The target is the RT0821/Lpp0805 family surface protein from Variovorax.

Target sequence: MLTGSLAGAAPGSVAARAMDDSDRRHAASALEASPDGQASAWRNRETGDSFVFTPTRSFDQRGARCRDFRLEVTVGERPDSIGGSACRQADGAWRISG

Starting minibinder sequence: SEKELRAMIEEIKKLIKKWEEGDLDVIEYLDEMRIMRRAERLAEELLSEEAKKELEELQKRADEIYKRKEEEAKAQ

In silico complex, binder last:
């Protein structure tokens, strides 16, 4: 059952966004709980995308826990790689800090 | 399609503006960067030099924001 993927290509749709709610939950969970250096991998069955999220370093900054990370996304034949740093806020959310 | 490319570019602009005026959470950042890469590929497939140049400028703005936020985090 391939395939409603073609139907999802409408302009201005959620398909223009890079990650759906399932992908977002996986990434957030990995950022919160995975050890540094441990890759978390998942595949979005709806889009066919494959993700590998790796927290790469943890540190404290002004009393907040911060982590460097890298997300690798394979869409078709060409992978994307996205890196960054985020710090955990008092409410549990992670904000990009640079 | 060109409509899809335009939609991606507009979404990137919205996220960059939000980032300039405040902060992105990690999920919003990941969305922005991934949409940027998808838009670059589509602009290349459509041979749109105009869109490629627009995306280069948006990437440059994103890089500048990232550097500024990084320096602010270290200084504060």

All structures and binding effects here are computed estimates that experiments would have to confirm.

Q: If the starting design acquires R34I, which way does predicted binding move?

A: Upward. In binder helix 2, R34 forms a salt bridge with target D49 and a hydrogen bond to the backbone of target A18. Isoleucine gives up both but still rests against target A18 and V73, suggesting that this nonpolar patch suits a hydrophobic side chain better than a charged one. This becomes the working design.

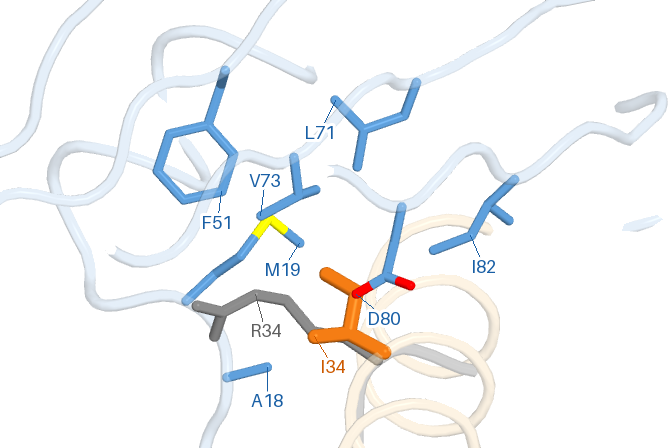
R34I near target A18 and V73, with the old side chain gray, the new one orange and target residues blue. These views use one predicted model apiece and draw its polar contacts as dashes; the text follows the consensus of the predictions, so the two can differ.

Q: In your view, does D23T/D25R make the modelled binder stick better?

A: No, predicted binding gets worse. In the loop before binder helix 2, D23 lies against target R95, whereas threonine finds no steady partner. Position 25 only grazes the target either way. Removing two negative charges and adding a positive one near an arginine may be unfavorable. The pair is dropped.

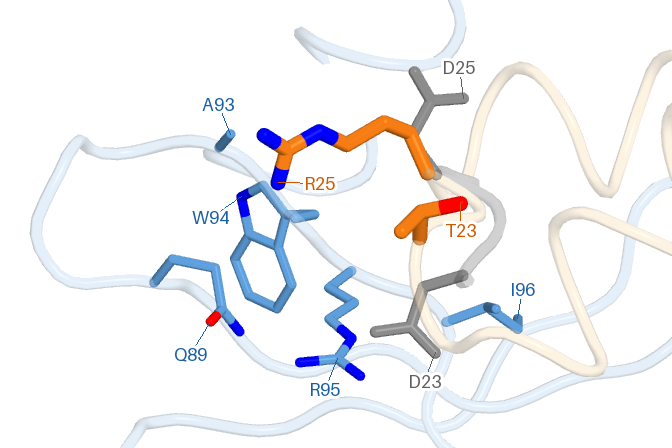
D23T/D25R beside target W94, R95 and I96.

Q: Is I27M/M33Y/I34A expected to disrupt association with the target?

A: Yes, predicted association weakens. The pose shifts, with binder M27 trading target M19 for A27 and A28, and binder Y33 adding hydrogen bonds to target D80 and the S81 backbone. However, the small binder A34 no longer reaches target V73, and binder R41 loses its salt bridge to target D80. These losses may outweigh the gains, and the working design stands.

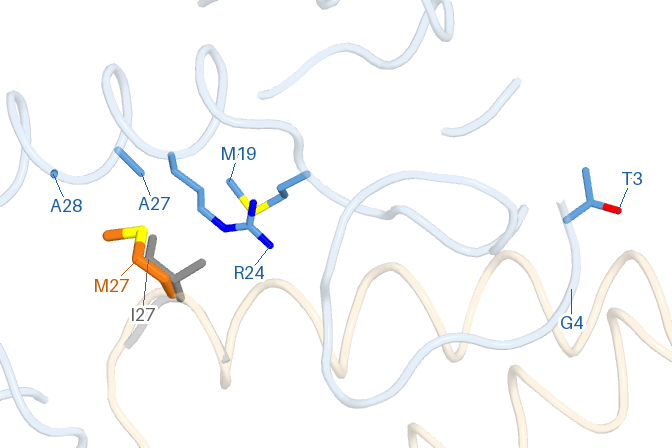
I27M among target M19, R24, A27 and A28.

Q: Suppose someone swaps in I27Q. Is that an upgrade for predicted binding?

A: More of a wash. Early in binder helix 2, isoleucine touches target M19 and R24, while glutamine keeps only R24. The contact with M19 from this position seems dispensable. The working design keeps I27.

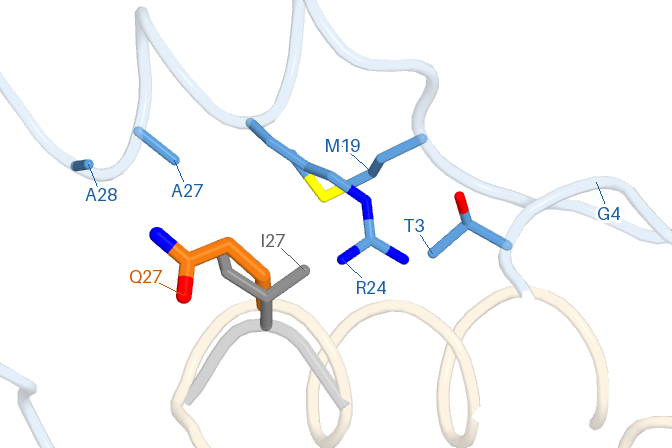
I27Q beside target M19 and R24.

Q: How would you classify the effect of L30M/R37N on computed affinity: enhancing, neutral or detrimental?

A: Neutral. Methionine at binder position 30 keeps leucine's partners, target M19 and L71, and also reaches F53 and F69. Binder N37 lies against target D80, as the arginine does. The wider hydrophobic reach brings no net benefit in this pairing, which is set aside.

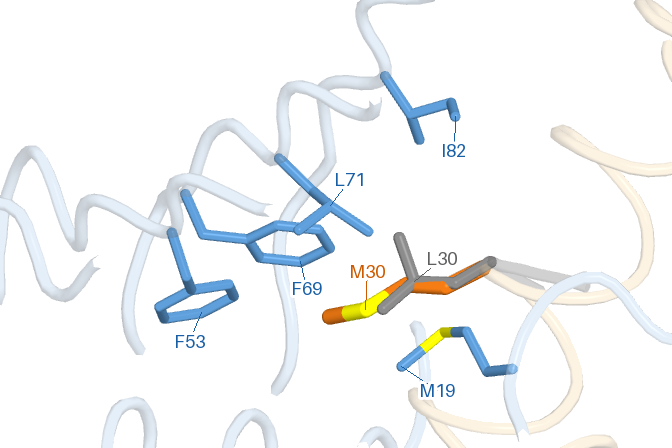
L30M among target M19, F53, F69 and L71.

Q: If the working design acquires E11Q/V26I/E28K/R38N, where does predicted binding go?

A: Sharply downward. The variant cannot be placed reliably, so only the old contacts offer clues. Binder V26 nestles among target L31, F69, W94 and I96, binder R38 pairs with target D49, and binder E11 touches target A16. Binder E28 has no steady partner. Crowding at 26 or losing the charge at 38 could be responsible. Nothing is kept.

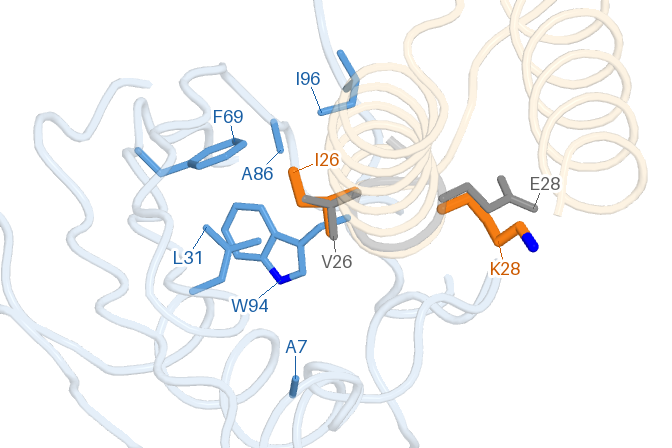
V26I/E28K with target L31, F69, W94 and I96.

Q: Would you expect I34W/R41Q/E45W/E70T to make the binder stick better?

A: No, predicted binding is far worse. No trustworthy pose emerges. Tryptophan may be too bulky where binder I34 meets target A18 and V73, and glutamine cannot reproduce the salt bridge from binder R41 to target D80. Binder E45 and E70 have little or no contact to lose. All four are discarded.

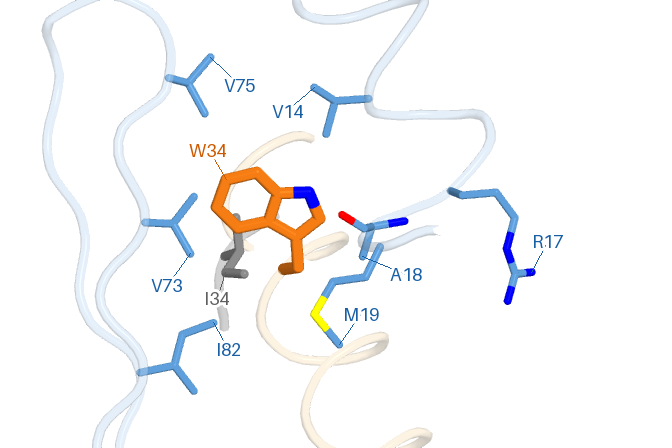
I34W near target A18, M19 and V73.

Q: Does E70S disrupt the modelled association?

A: No, it is essentially unaffected. In binder helix 3, glutamate just brushes target G98, while the smaller serine settles against it. This contact at the end of the target chain appears to add little, and E70 stays.

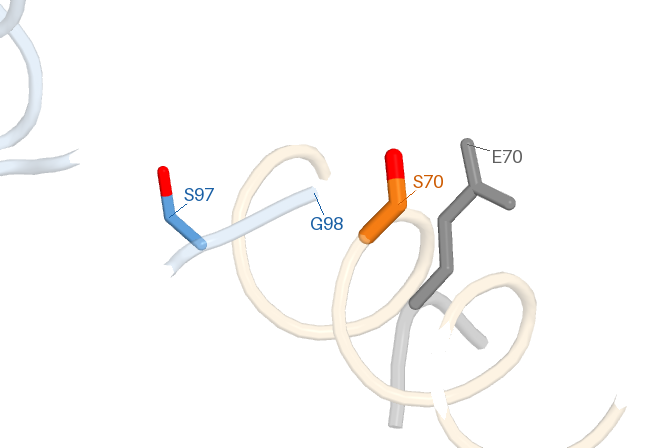
E70S beside target S97 and G98.

Q: Suppose D31H/I35L/R38K goes into helix 2. Would that be an upgrade?

A: Yes, a predicted upgrade. Binder H31 gives up aspartate's salt bridge to target R24, but keeps a hydrogen bond to the target M19 backbone and lies against A15 and A18. Binder position 35 switches from target A16 to A18. Binder K38 preserves the salt bridge with target D49, while adding a hydrogen bond to the R17 backbone and packing against R17, A18 and V75. A closer fit around target A18 may explain the gain, and all three carry forward.

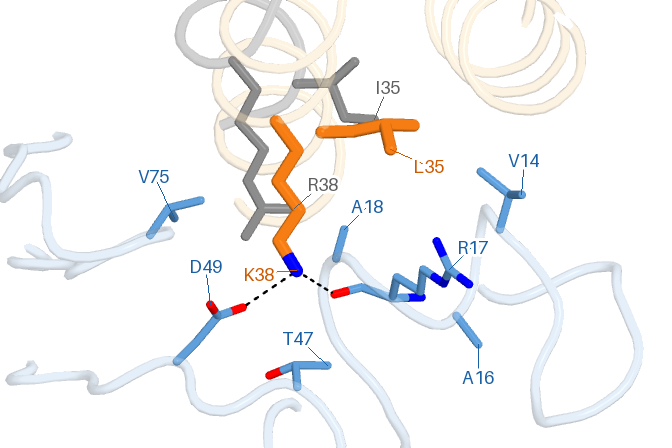
I35L/R38K near target R17, A18, D49 and V75.

Q: Is D25N/L30V enhancing, neutral or detrimental for computed affinity?

A: Strongly detrimental. Binder position 25 remains at the fringe, and binder V30 touches target M19 and F69 as well as leucine's partner, L71. Binder Q76 leaves target R62, but the contacts do not explain so large a fall. Valine's shorter, beta-branched side chain may suit this helical site poorly. The pair is rejected.

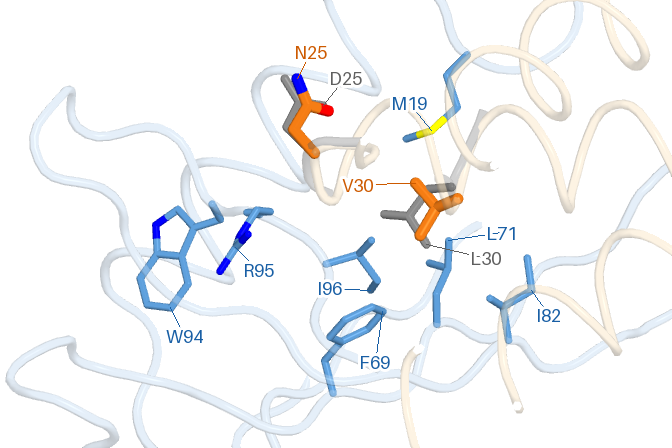
D25N/L30V with target M19, F69, L71 and R95.

Q: With V26L in the working design, which direction does predicted binding take?

A: Steeply downward. Leucine keeps valine's backbone hydrogen bond with target W94 and its packing against L31, F69 and W94, but loses target A86 and I96. Since this substitution comes alone, it suggests that the pocket selects for valine's compact shape as well as its hydrophobicity. Binder V26 stays.

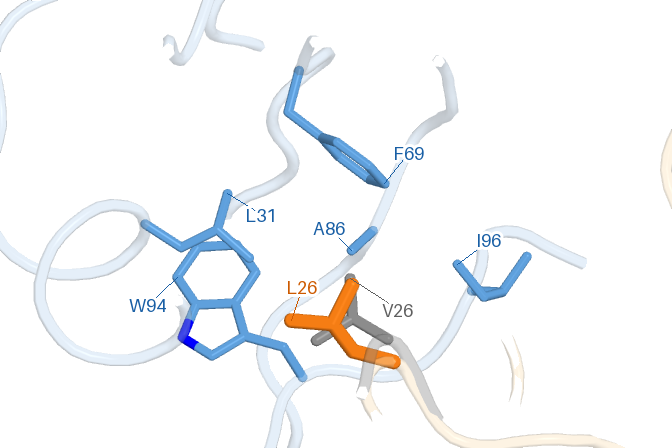
V26L among target L31, F69, A86, W94 and I96.

Q: What is your view of I27L/E28Q/L35W/E44D: does the modelled binder hold on better?

A: No, predicted binding is much worse. Binder L27 only skims target R24 and A28, where isoleucine packs, and binder positions 27 and 28 both lose target L6. Binder W35 spreads from target A18 onto V14 and A15, while binder H31 loses its hydrogen bond to target M19, perhaps displaced by the large ring. Binder position 44 loses only a faint touch on target R78. The set is dropped.

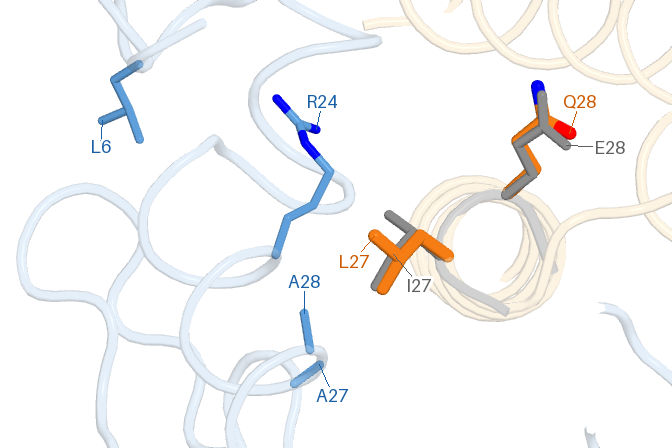
I27L/E28Q near target L6, R24 and A28.

Q: Does E28A/L30I/H31L/K52R disrupt the predicted association?

A: Yes, severely. The new pose is too uncertain to read. Leucine's side chain cannot hydrogen-bond to the backbone of target A15 and M19 as binder H31 does, and beta-branched binder I30 may fit poorly against target L71. Alanine also shortens binder E28, which touches target L6, while binder K52 has no steady partner. The cause is unresolved, and none is kept.

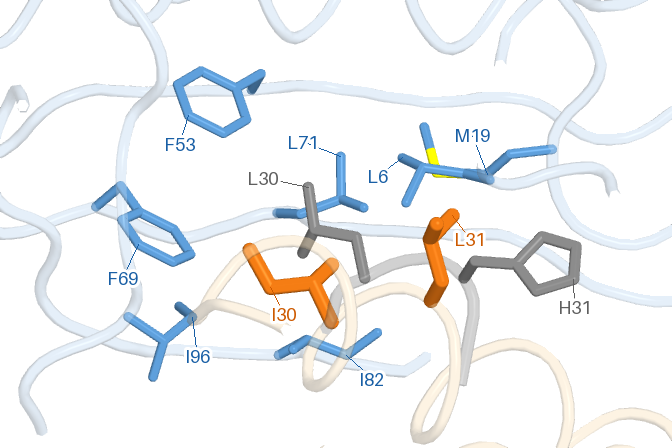
L30I/H31L laid onto the earlier design's pose, near target M19, F53 and L71.

Q: Say someone introduces I27L/Y29R. Is predicted binding upgraded?

A: No, it is a large downgrade. Binder Y29 lies against target F69, I82 and I96 and hydrogen-bonds to the G83 backbone, whereas arginine keeps only I82. The binder adopts a different pose, its position 27 moving from target L6, R24 and A28 to I96. The aromatic ring plausibly helps orient helix 2, though this round does not isolate it. The working design stands.

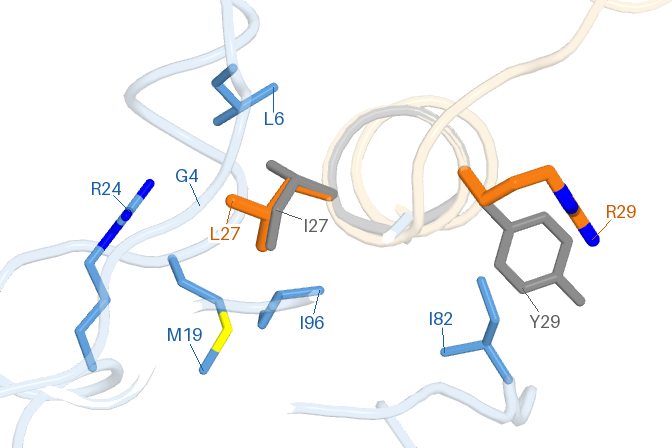
I27L/Y29R near target R24, I82 and I96, with the old binder laid onto the new pose.

Q: Which describes the effect of L24I/I27P/I34M/R61M on computed affinity: enhancing, neutral or detrimental?

A: Enhancing. Binder I34 touches target A18 and M19 at this stage, while the longer, flexible methionine reaches A18, D49, F51 and V73. Binder I24 preserves the loop's backbone hydrogen bond with target I96. Binder P27 retains only target R24 and sits near the start of its helix, where proline is often tolerated. Binder position 61 has no steady contact either way. Fuller packing at 34 may contribute, but the four share the credit and enter the working design.

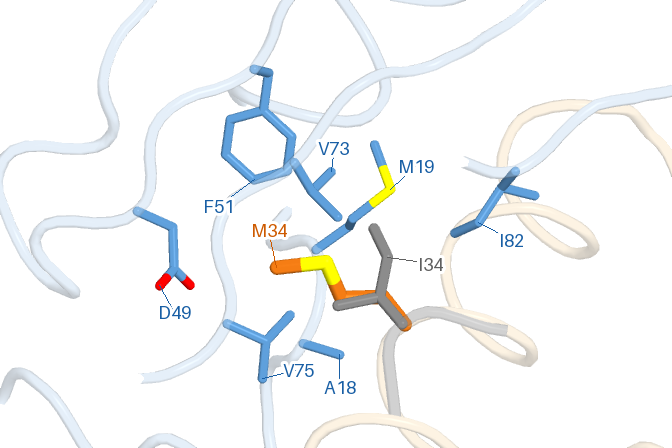
I34M among target A18, D49, F51 and V73.

Q: If the working design takes on K3F/E4M/L30M/K38Y, how does predicted binding move?

A: Far downward. In binder helix 1, F3 gains target P11, and position 4 moves from target A15 to V14. Binder M30 trades target I82 for A27. Binder Y38 replaces lysine's salt bridge to target D49 with a hydrogen bond. That lost charge is a reasonable suspect, since L30M is tolerated in an earlier round. Nothing carries forward.

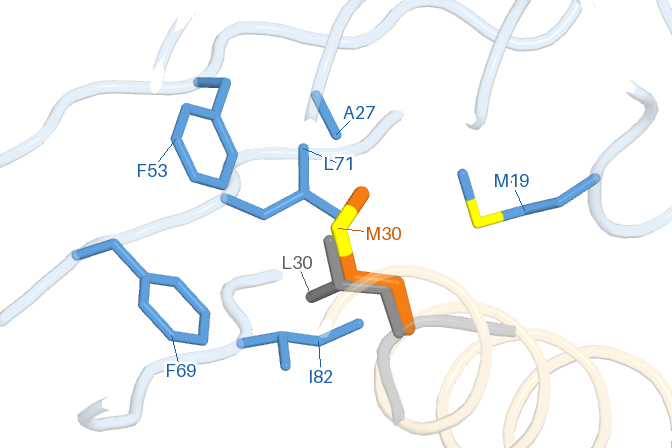
L30M with target M19, A27, F53, L71 and I82.

Q: Do you think M33Q/Y66K makes the modelled binder stick better?

A: Yes, predicted binding improves. Binder Q33 rests on target I82, as methionine does. In helix 3, binder Y66 touches target G84 and I96 and hydrogen-bonds to the S85 backbone, while lysine bonds to the G83 backbone and touches G98. Flexible polar side chains may suit this strand region, although their separate effects are unknown. Both are kept.

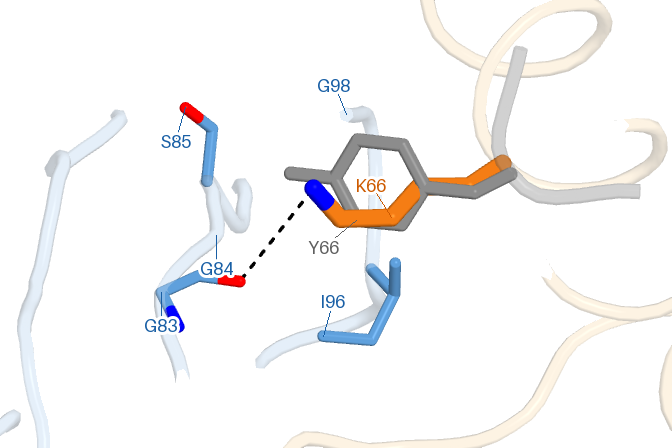
Y66K near target G83, S85, I96 and G98.

Q: Is association predicted to be disrupted by D25E/K52Q/K69L?

A: Yes, it is expected to weaken. Binder E25 settles against target A93 and binder L69 against target S97, where the previous residues make only glancing contact. Binder position 52 still has no steady partner. These added contacts do not explain the decline, and the set is dropped.

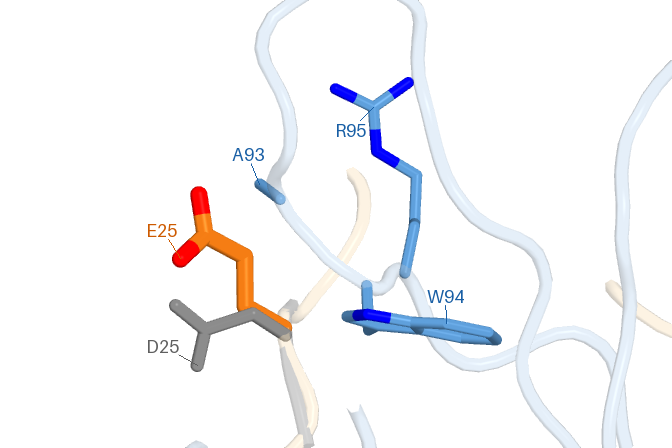
D25E beside target A93, W94 and R95.

Q: Suppose I24K/R41Y/K69T is swapped in. Does that upgrade predicted binding?

A: No, it is a major downgrade. The variant has no dependable pose. In the working design, binder I24 shares a backbone hydrogen bond with target I96, and binder R41 bonds to the target V75 backbone despite lying near the like-charged R78. Binder K69 only brushes target I96 and S97. Disturbing the loop or the arginine may cost more than any relief of repulsion. None is adopted.

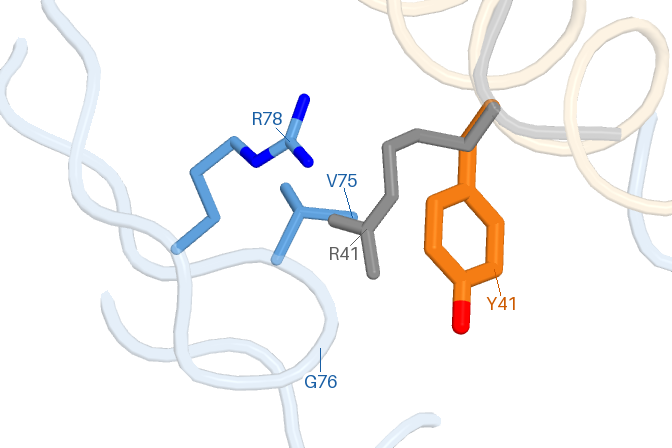
R41Y laid onto the earlier design's pose, near target V75, G76 and R78.

The best design overall carries L24I/I27P/D31H/M33Q/R34M/I35L/R38K/Y66K. It has a confidently modelled interface and is predicted to bind far better than the start.

Final sequence: SEKELRAMIEEIKKLIKKWEEGDIDVPEYLHEQMLMRKAERLAEELLSEEAKKELEELQKMADEIKKRKEEEAKAQ

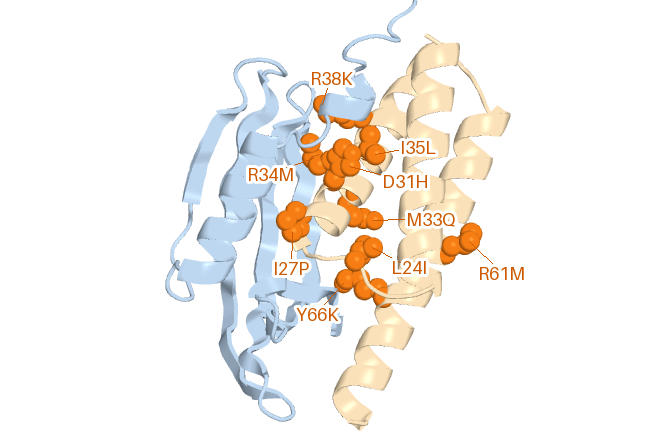
The final complex, with the target pale blue, the binder pale orange and side chains that differ from the start as orange spheres.

The predictions favor a binder that presents a well-fitted hydrophobic face on helix 2. That means compact V26 against target L31, F69 and W94, aromatic Y29 against target F69, I82 and I96, and L30 against target M19, F53 and L71. Binder position 34 does best with a medium-sized nonpolar side chain, isoleucine or methionine, near target A18 and V73.

Around this core, they favor backbone hydrogen bonds from binder positions 24 and 26 to target I96 and W94, a hydrogen-bonding residue at 31 for the target M19 backbone, and a positive charge at 38 for target D49. Binder Q33, L35, R41 and K66 belong to the favored combination, although none is tested alone.

The clearest thing to avoid is leucine at binder position 26. Rounds with several substitutions also caution against beta-branching at 30, alanine at 34, tryptophan at 34 or 35, and replacing binder Y29 or the loop's D23 and D25. Extra contacts alone do not reliably improve predicted binding, so shape and charge appear to matter more.